# Fitting a nanobody to an integrase DNA-binding domain

This site asked a binder to satisfy several kinds of chemistry at once. It combined a loop of proline and small residues, exposed backbone groups, modest hydrophobic patches and charged side chains of both signs. The target was an integrase DNA-binding domain-containing protein from Pseudomonadota, possibly one domain of the full protein. All structures and effects on binding were computed rather than measured.

Target sequence: MALKITPLSDSALKAAKPREKPYKLADGEGLYLELMPTASKLWRLKYRHLGKENRLALGSYPEVTLVQARKKRSEARQLISEGKDPFA

Starting nanobody: QVQLQESGGGLVQAGGSLRLSCTTSGFTGNNYNGSWFRQAPGEEREFVGAILASRGSTYYADSVKGRFTISRDNAKNTFYLQMNSLKTEDTAVYYCAALDGDYRAPDNKVYWGQGTQVTVSS

Predicted complex (target, then binder):
């Protein structure tokens, strides 16, 4: 059974520990935090454009907060709905 | 070409101290994040601690908090792991890793050193 994505919380972001390989913590609607072996916490947005799956770098946690990352997701999704590439 | 080289490993008695160095080359300037991992025989490689390029923030695994300190010397392109109050369970091969601090790149590459042995005797 596929699990529903539970939205992230600040406590989950702060508690996440680095592993040998990068891994992802999803917030939903394509937004996730990528946890790097160097403890960098990088916001990414997975999206589709012209039939291809892409990902957009939205900045680093905590400089980009959870609230700000969600706002960037909304802005990018609006551009995608208009047929635009949010990367450009 | 980015390369990392660890040094400073060796044999030390429990309760002792040791400083490991990770010398970096091939990064432009000092805009990189660095971390330390360790691996005991038969175990997975585990996180020890990290130092980020921005503001020099540091993070540590619970097992080493208060005993280990990470620092960097940008003039020498080197970051360090100062290990104090060493225990026999700290015995492992220690690896350094580094990541370019450019968070705008979607495919950031992590670079690894070859490892240096630390052996803590009772």
């Amino acid at each position: 059974m596929a699990l529903k994505i539970t939205p992230l919380s600040d406590s989950a972001l702060k508690a996440a520990k680095p592993r040998e390989k990068p891994y992802k913590l999803a917030d939903g609607e394509g937004l996730y935090l990528e946890l790097m072996p160097t403890a960098s916490k990088l916001w990414r947005l997975k999206y589709r454009h012209l039939g291809k799956e892409n990902r957009l770098a939205l900045g680093s946690y905590p400089e980009v907060t959870l609230v700000q990352a969600r706002k960037k997701r909304s802005e990018a999704r609006q551009l995608i709905s208009e047929g635009k590439d949010p990367f450009a | 070409q980015v390369q990392l080289q660890e040094s400073g490993g060796g044999l030390v008695q429990a309760g002792g101290s040791l400083r490991l160095s990770c010398t970096t080359s091939g990064f432009t300037g000092n805009n990189y994040n660095g971390s330390w991992f360790r691996q005991a025989p038969g175990e997975e490689r585990e996180f020890v601690g990290a130092i980020l390029a921005s503001r020099g923030s540091t993070y540590y695994a619970d097992s080493v908090k208060g005993r280990f300190t990470i620092s960097r010397d940008n003039a020498k392109n080197t970051f360090y792991l100062q290990m104090n109050s060493l225990k026999t369970e700290d015995t492992a091969v220690y690896y350094c890793a580094a990541l370019d601090g450019d968070y705008r790149a979607p495919d950031n590459k992590v670079y690894w050193g070859q490892g240096t042995q630390v052996t803590v005797s009772s």

Numbering is sequential along each chain and follows no antibody scheme. In the starting model, the nanobody's CDR1 met target P37, T38 and S40, its framework covered target P18 to E20, and its CDR3 reached target L42, R44 and R55.

## 1. Positions 54, 57 and 106

The first mutant changed S to R at position 54, S to T at position 57 and P to I at position 106. Neither serine had a steady contact, while P106 made a backbone hydrogen bond to target R55.

It ranked better than the start, and all three mutations were kept. I106 lay against target R44, R55, L56 and A57 and made a backbone hydrogen bond to R44. Binder R54 only grazed target E63 and T57 found no partner, so the new packing was a plausible but unproven cause.

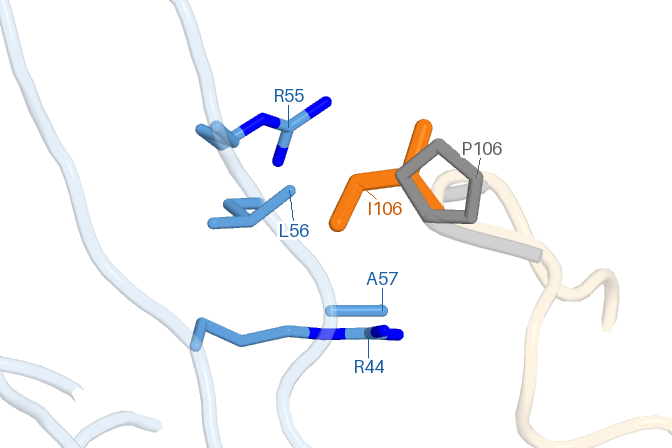
P to I at position 106, with the old side chain gray, the new one orange and target R44, R55, L56 and A57 blue. These views use one predicted model apiece and draw its polar contacts as dashes; the discussion ignores those that don't recur across predictions.

## 2. Positions 35, 52 and 103

This mutant changed S to N at position 35, L to D at position 52 and Y to H at position 103. S35 had hydrogen-bonded to the backbone of target P37 and touched T38. L52 had brushed target T38 and S40, and Y103 had rested on target L42.

Predicted binding was far weaker than for the best design so far, and the mutant was dropped. No reliable complex emerged, leaving the cause unresolved.

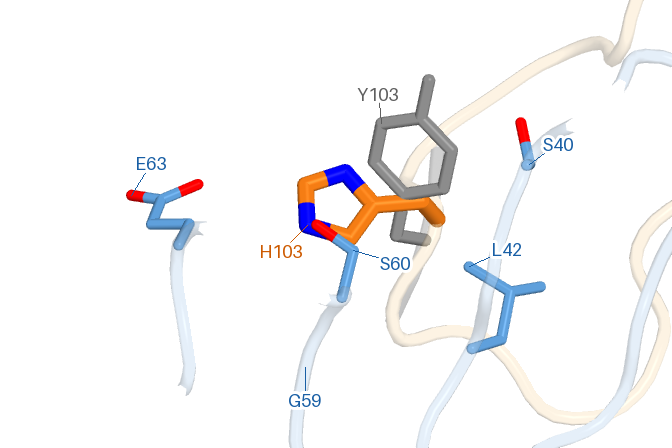
Y to H at position 103, with target S40, L42, G59, S60 and E63.

## 3. Positions 35, 99 and 103

Next came S to F at position 35, L to G at position 99 and Y to M at position 103. S35 had contacted target P37 and T38, L99 target M36 and T38, and Y103 target L42.

The mutant ranked far worse and was discarded. It could not be placed with confidence. Phenylalanine may have crowded the target loop, though the other mutations could have contributed.

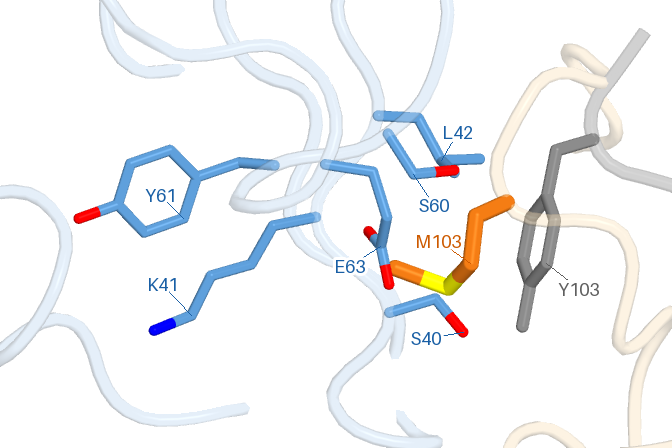
Y to M at position 103, laid onto the earlier design's pose, near target S40, L42 and S60.

## 4. Position 33

The sole mutation was N to D at position 33, where asparagine had touched target T38 and hydrogen-bonded to S40.

Predicted affinity was much higher, and this became the best design so far. Aspartate kept both contacts. Binder F47 and A50 gained packing against target A39 and T38, respectively, and binder Y103 a hydrogen bond to target S40. Backbone bonds to target R44 and a salt bridge to target K17 were lost. The loop may have seated better, or a negative charge may have suited this basic target.

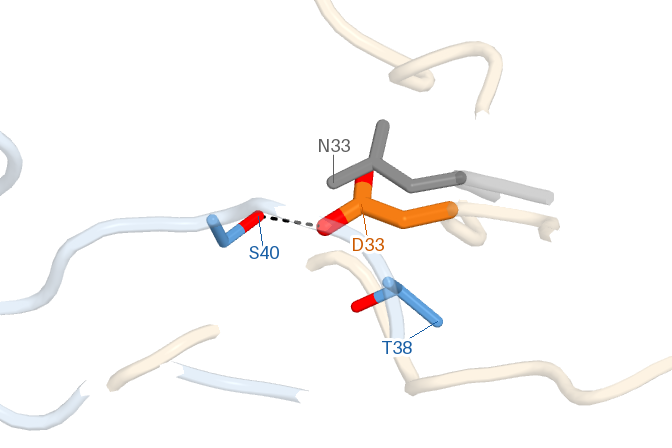
N to D at position 33, with target T38 and S40.

## 5. Positions 108 and 110

This mutant paired N to Y at position 108 with V to I at position 110. N108 had hydrogen-bonded to target R44, and V110 had lain against target P37.

It was a poorer predicted binder and was set aside. Y108 met target P22, E34 and M36, hydrogen-bonding to E34, and I110 touched target P22 and P37. Binder Y103 lost target S40, so the added bulk may have shifted CDR3 unfavorably.

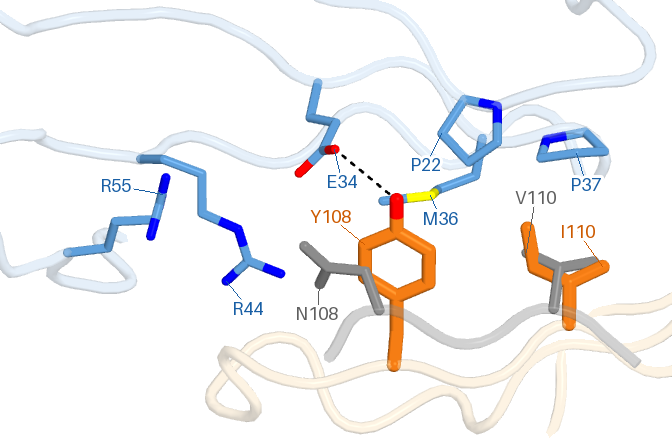
N to Y at position 108 and V to I at position 110, with target P22, E34, M36, P37 and R44.

## 6. Positions 59, 103 and 104

The mutations were Y to L at position 59, Y to I at position 103 and R to Y at position 104. Y59 had touched target A39, Y103 had engaged target S40, L42, R44 and S60, and R104 had skimmed target R44 and A57.

The set was predicted to be harmless but brought no gain and was not kept. L59 still met target A39, I103 covered target L42, G59 and S60, and Y104 reached target A57 and G59. This packing may have offset the lost contact with target S40.

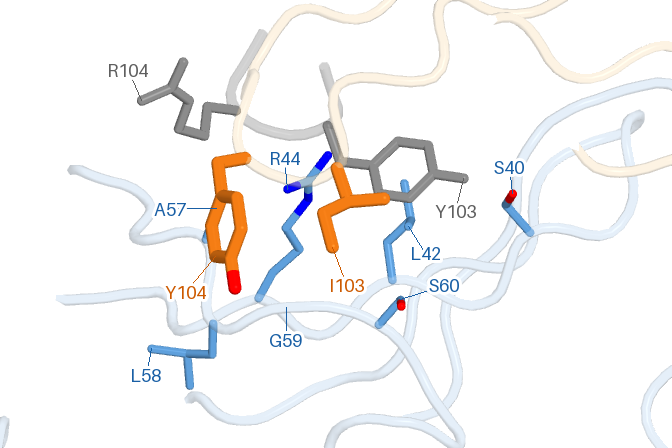
Y to I at position 103 and R to Y at position 104, with target S40, L42, R44 and A57 to S60.

## 7. Positions 33 and 103

Here D to S at position 33 accompanied Y to Q at position 103. Both old residues had hydrogen-bonded to target S40. D33 had also touched target T38, and Y103 target L42, R44 and S60.

Predicted binding was about the same, and neither mutation was adopted. S33 hydrogen-bonded to target T38 and S40, while Q103 made only glancing contacts. Either the tyrosine was dispensable or serine compensated for its loss.

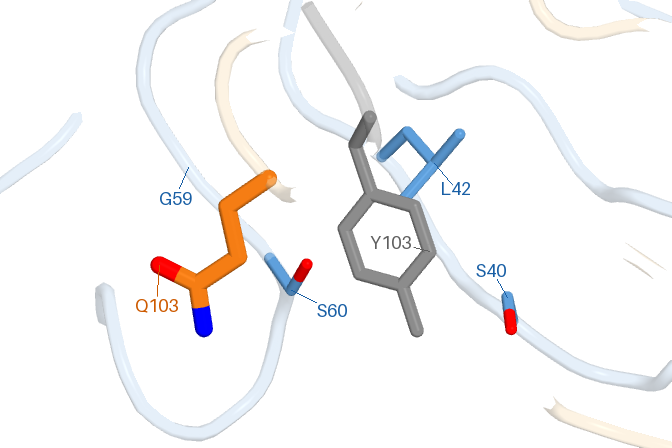
Y to Q at position 103, with target S40, L42, G59 and S60.

## 8. Positions 35, 99 and 104

This mutant carried S to T at position 35, L to V at position 99 and R to Y at position 104. S35 and L99 had together contacted target M36 to T38, and R104 had brushed target R44 and A57.

It ranked about level with the best design so far, which stayed. T35 preserved the hydrogen bond to the backbone of target P37, V99 kept leucine's partners, and Y104 lay along target A57 to G59. Retaining a small hydroxyl side chain probably made threonine acceptable.

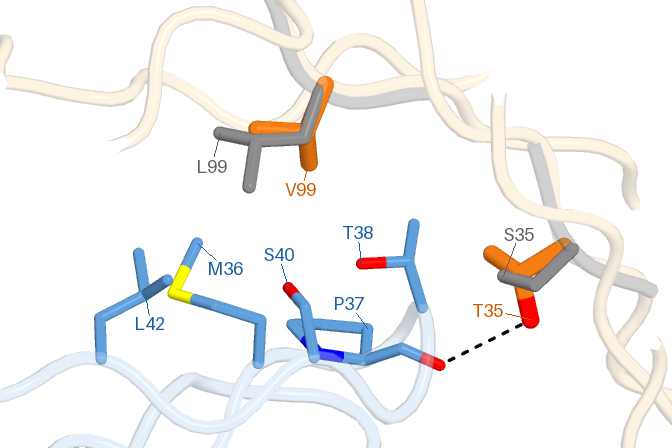
L to V at position 99 and S to T at position 35, with target M36, P37 and T38.

## 9. Position 33

The mutation was D to I at position 33, replacing a residue that touched target T38 and hydrogen-bonded to S40.

Predicted affinity was much lower, so aspartate stayed. Isoleucine still touched target T38, but the hydrogen bond vanished and binder Y103 lost target S40 and L42. Mutant 8 had lost the same bond without penalty, suggesting that branched, nonpolar bulk fitted poorly here.

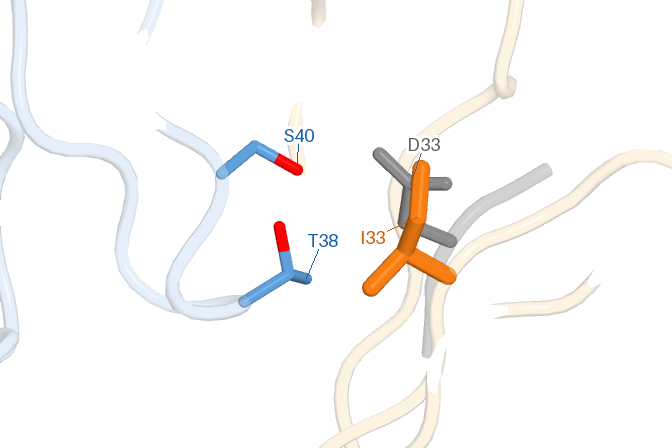
D to I at position 33, with target T38 and S40.

## 10. Positions 99 and 108

This mutant combined L to A at position 99 with N to Q at position 108. L99 had rested against target M36 and T38, and N108 had hydrogen-bonded to target R44.

The pair was predicted to be helpful and was carried forward. Both new residues touched the target only lightly. Binder F37 gained target P18, and binder A105 and I106 regained target R44, while hydrogen bonds to target S40 and R55 disappeared. The interface may have resettled, but the contacts did not clearly explain the gain.

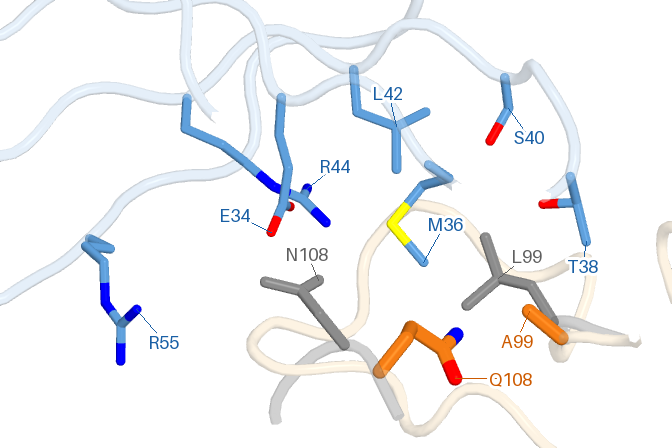
L to A at position 99 and N to Q at position 108, with target M36, T38 and R44.

## 11. Position 35

The single mutation was S to M at position 35. Serine had hydrogen-bonded to the backbone of target P37 and touched T38.

This was a far poorer predicted binder, and serine was retained. Methionine lay against target P37 and T38 without the hydrogen bond, and binder F37 and Y103 lost contacts. The missing hydroxyl, the extra length or both were probably responsible.

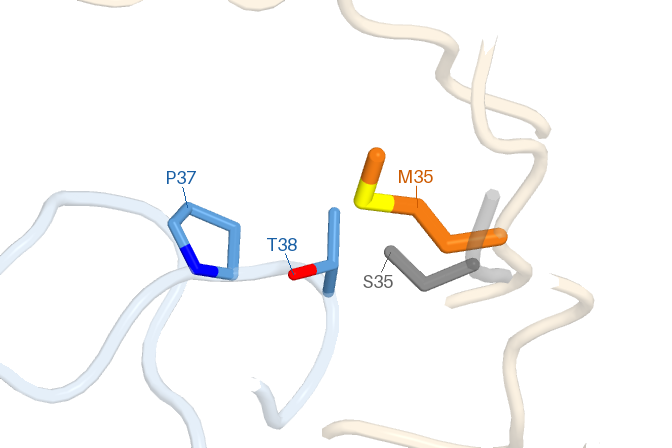
S to M at position 35, with target P37 and T38.

## 12. Positions 59 and 97

The mutations were Y to V at position 59 and A to Q at position 97. Y59 had contacted target A39, and A97 had just reached target T38.

Predicted binding was much weaker, and both were dropped. V59 kept target A39 and Q97 met target P37, but binder S35 lost its packing against target T38. Glutamine may have pushed the loop away, although it was not tested alone.

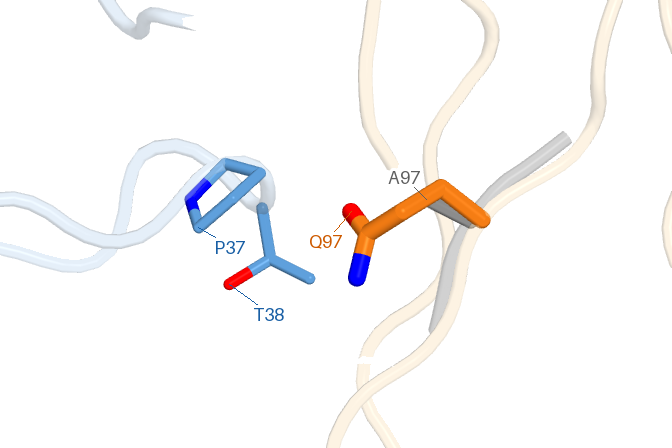
A to Q at position 97, with target P37 and T38.

## 13. Positions 50 and 97

This mutant changed A to I at position 50 and A to H at position 97. Both alanines had grazed target T38, and A50 also target A39.

It ranked far worse and was not kept. Its modelled placement was uncertain, so crowding around target T38 by the larger side chains was only a plausible explanation.

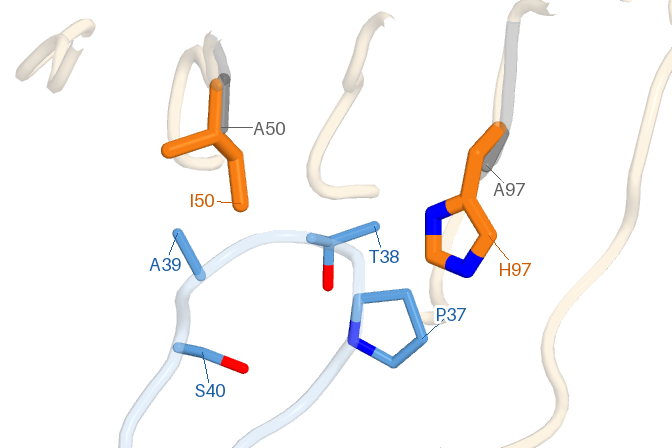
A to I at position 50 and A to H at position 97, laid onto the earlier design's pose, with target P37 to S40.

## 14. Position 106

The mutation was I to V at position 106, where isoleucine had lain against target R44, R55 and A57.

Predicted affinity was essentially unchanged, and isoleucine stayed. Valine reached the same residues, suggesting that the extra carbon mattered little.

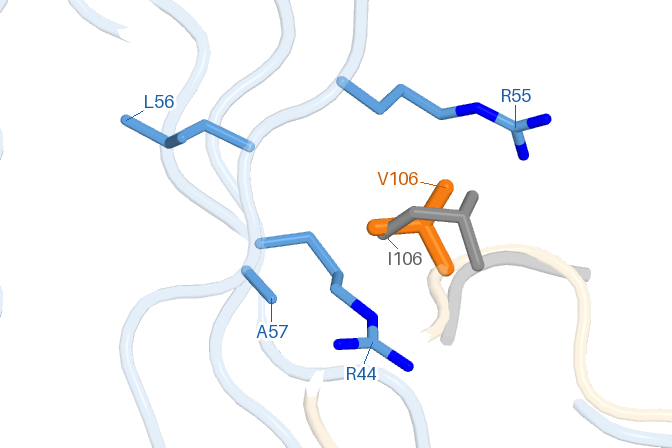
I to V at position 106, with target R44, R55, L56 and A57.

## 15. Positions 106, 107 and 108

Three neighbors changed: I to E at position 106, D to Y at position 107 and Q to L at position 108. I106 had touched target R44, R55 and A57, D107 had formed a salt bridge with target R55, and Q108 had brushed target M36.

The mutant ranked about the same and was not adopted. E106 and Y107 both lay against target R55, the former adding a backbone hydrogen bond, and L108 met target M36. These contacts may have replaced the salt bridge.

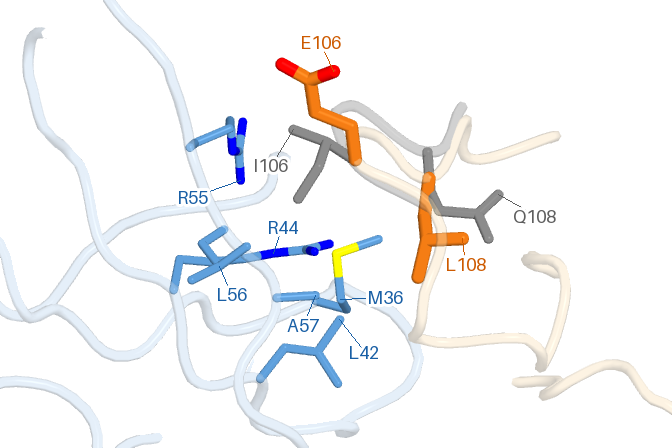
I to E at position 106 and Q to L at position 108, with target M36, R44, R55 and A57.

## 16. Positions 34 and 105

This mutant introduced G to R at position 34 and A to R at position 105. G34 had skimmed target T38, and A105 had made a backbone hydrogen bond to target R44.

The pair was predicted to be harmless, without displacing the best design so far. The contacts were unchanged, probably because both arginine side chains pointed away from the target.

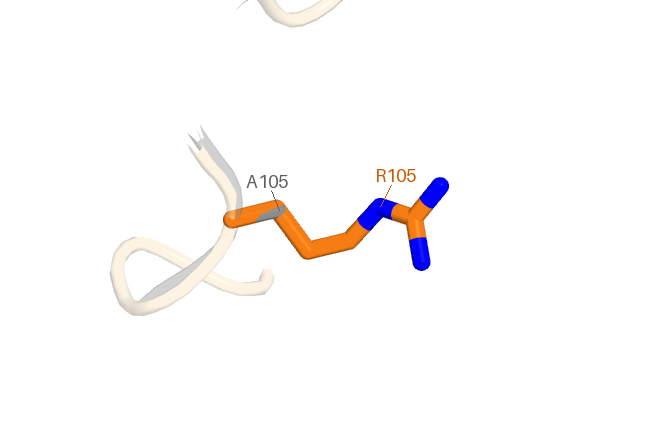
A to R at position 105, with no target residue close enough to be drawn.

## 17. Positions 35 and 103

Here S to L at position 35 joined Y to K at position 103. S35 had engaged target P37 and T38, and Y103 target S40, L42, R44 and S60.

The combination was predicted to be very harmful and was discarded. No dependable binding arrangement was found. By analogy with methionine in mutant 11, leucine was the likelier cause, though lysine could have contributed.

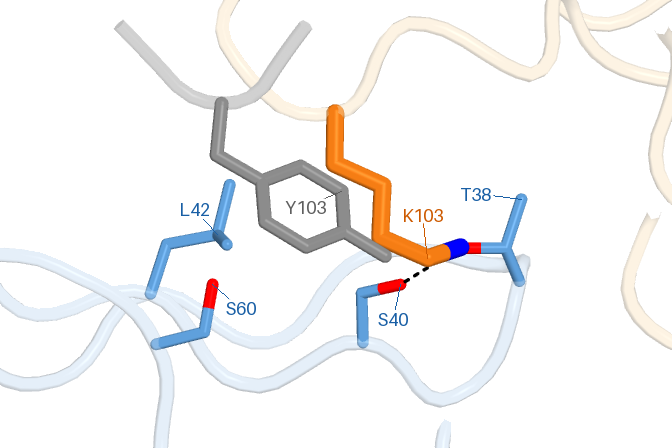
Y to K at position 103, with target T38, S40, L42 and S60.

## 18. Positions 33 and 50

The mutations were D to S at position 33 and A to T at position 50. D33 had rested against target T38, and A50 had lightly touched target T38 and A39.

Predicted binding was weaker, and neither was kept. S33 still met target T38, and T50 contacted target T38 and A39, hydrogen-bonding to the former's backbone. However, binder Y103 lost target S40 and L42. Serine had been tolerated in mutant 7, so threonine's bulk was a reasonable suspect, though the backgrounds differed.

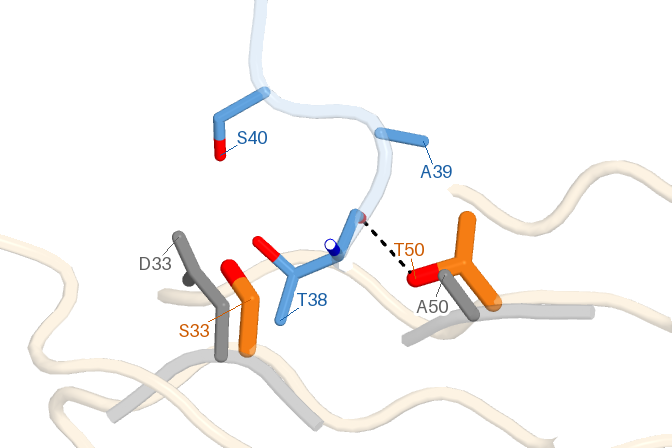
A to T at position 50 and D to S at position 33, with target T38, A39 and S40.

## The resulting design and the target's preferences

Mutant 10 was the best overall and ranked far better than the start, with a confidently modelled interface. It differed from the start by carrying D33, R54, T57, A99, I106 and Q108.

Final nanobody: QVQLQESGGGLVQAGGSLRLSCTTSGFTGNNYDGSWFRQAPGEEREFVGAILARRGTTYYADSVKGRFTISRDNAKNTFYLQMNSLKTEDTAVYYCAAADGDYRAIDQKVYWGQGTQVTVSS

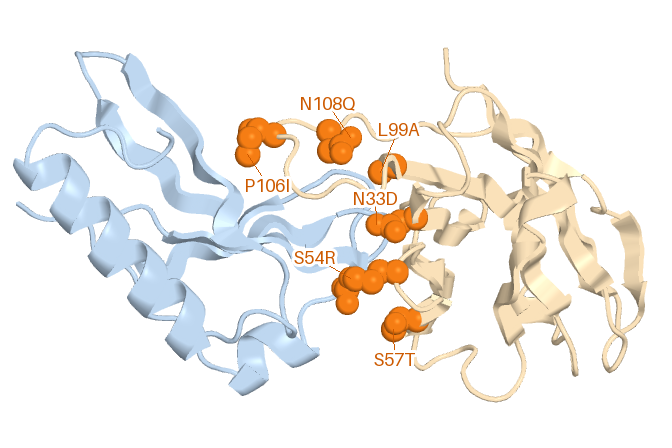
The whole final complex, with the target pale blue, the binder pale orange and side chains that differ from the start as orange spheres.

Above all, the predictions favored small binder residues around the target's P37 to S40 segment. Binder position 35 suited serine or threonine, which hydrogen-bonded to the target backbone, and every mutant with anything larger there ranked far worse. Position 33 favored a small polar residue, with aspartate well ahead of asparagine and isoleucine. Alanine was the safest choice at positions 50 and 97, although larger residues there were only tried alongside other mutations.

Binder framework residues F37, R45, F47 and W112 covered target P18 to E20 but were never varied. Along the target's strands, the predictions accepted isoleucine or valine at binder position 106 and tolerated several replacements at positions 103 to 108. They argued chiefly against adding bulk around target P37 and T38, even where it created new contacts.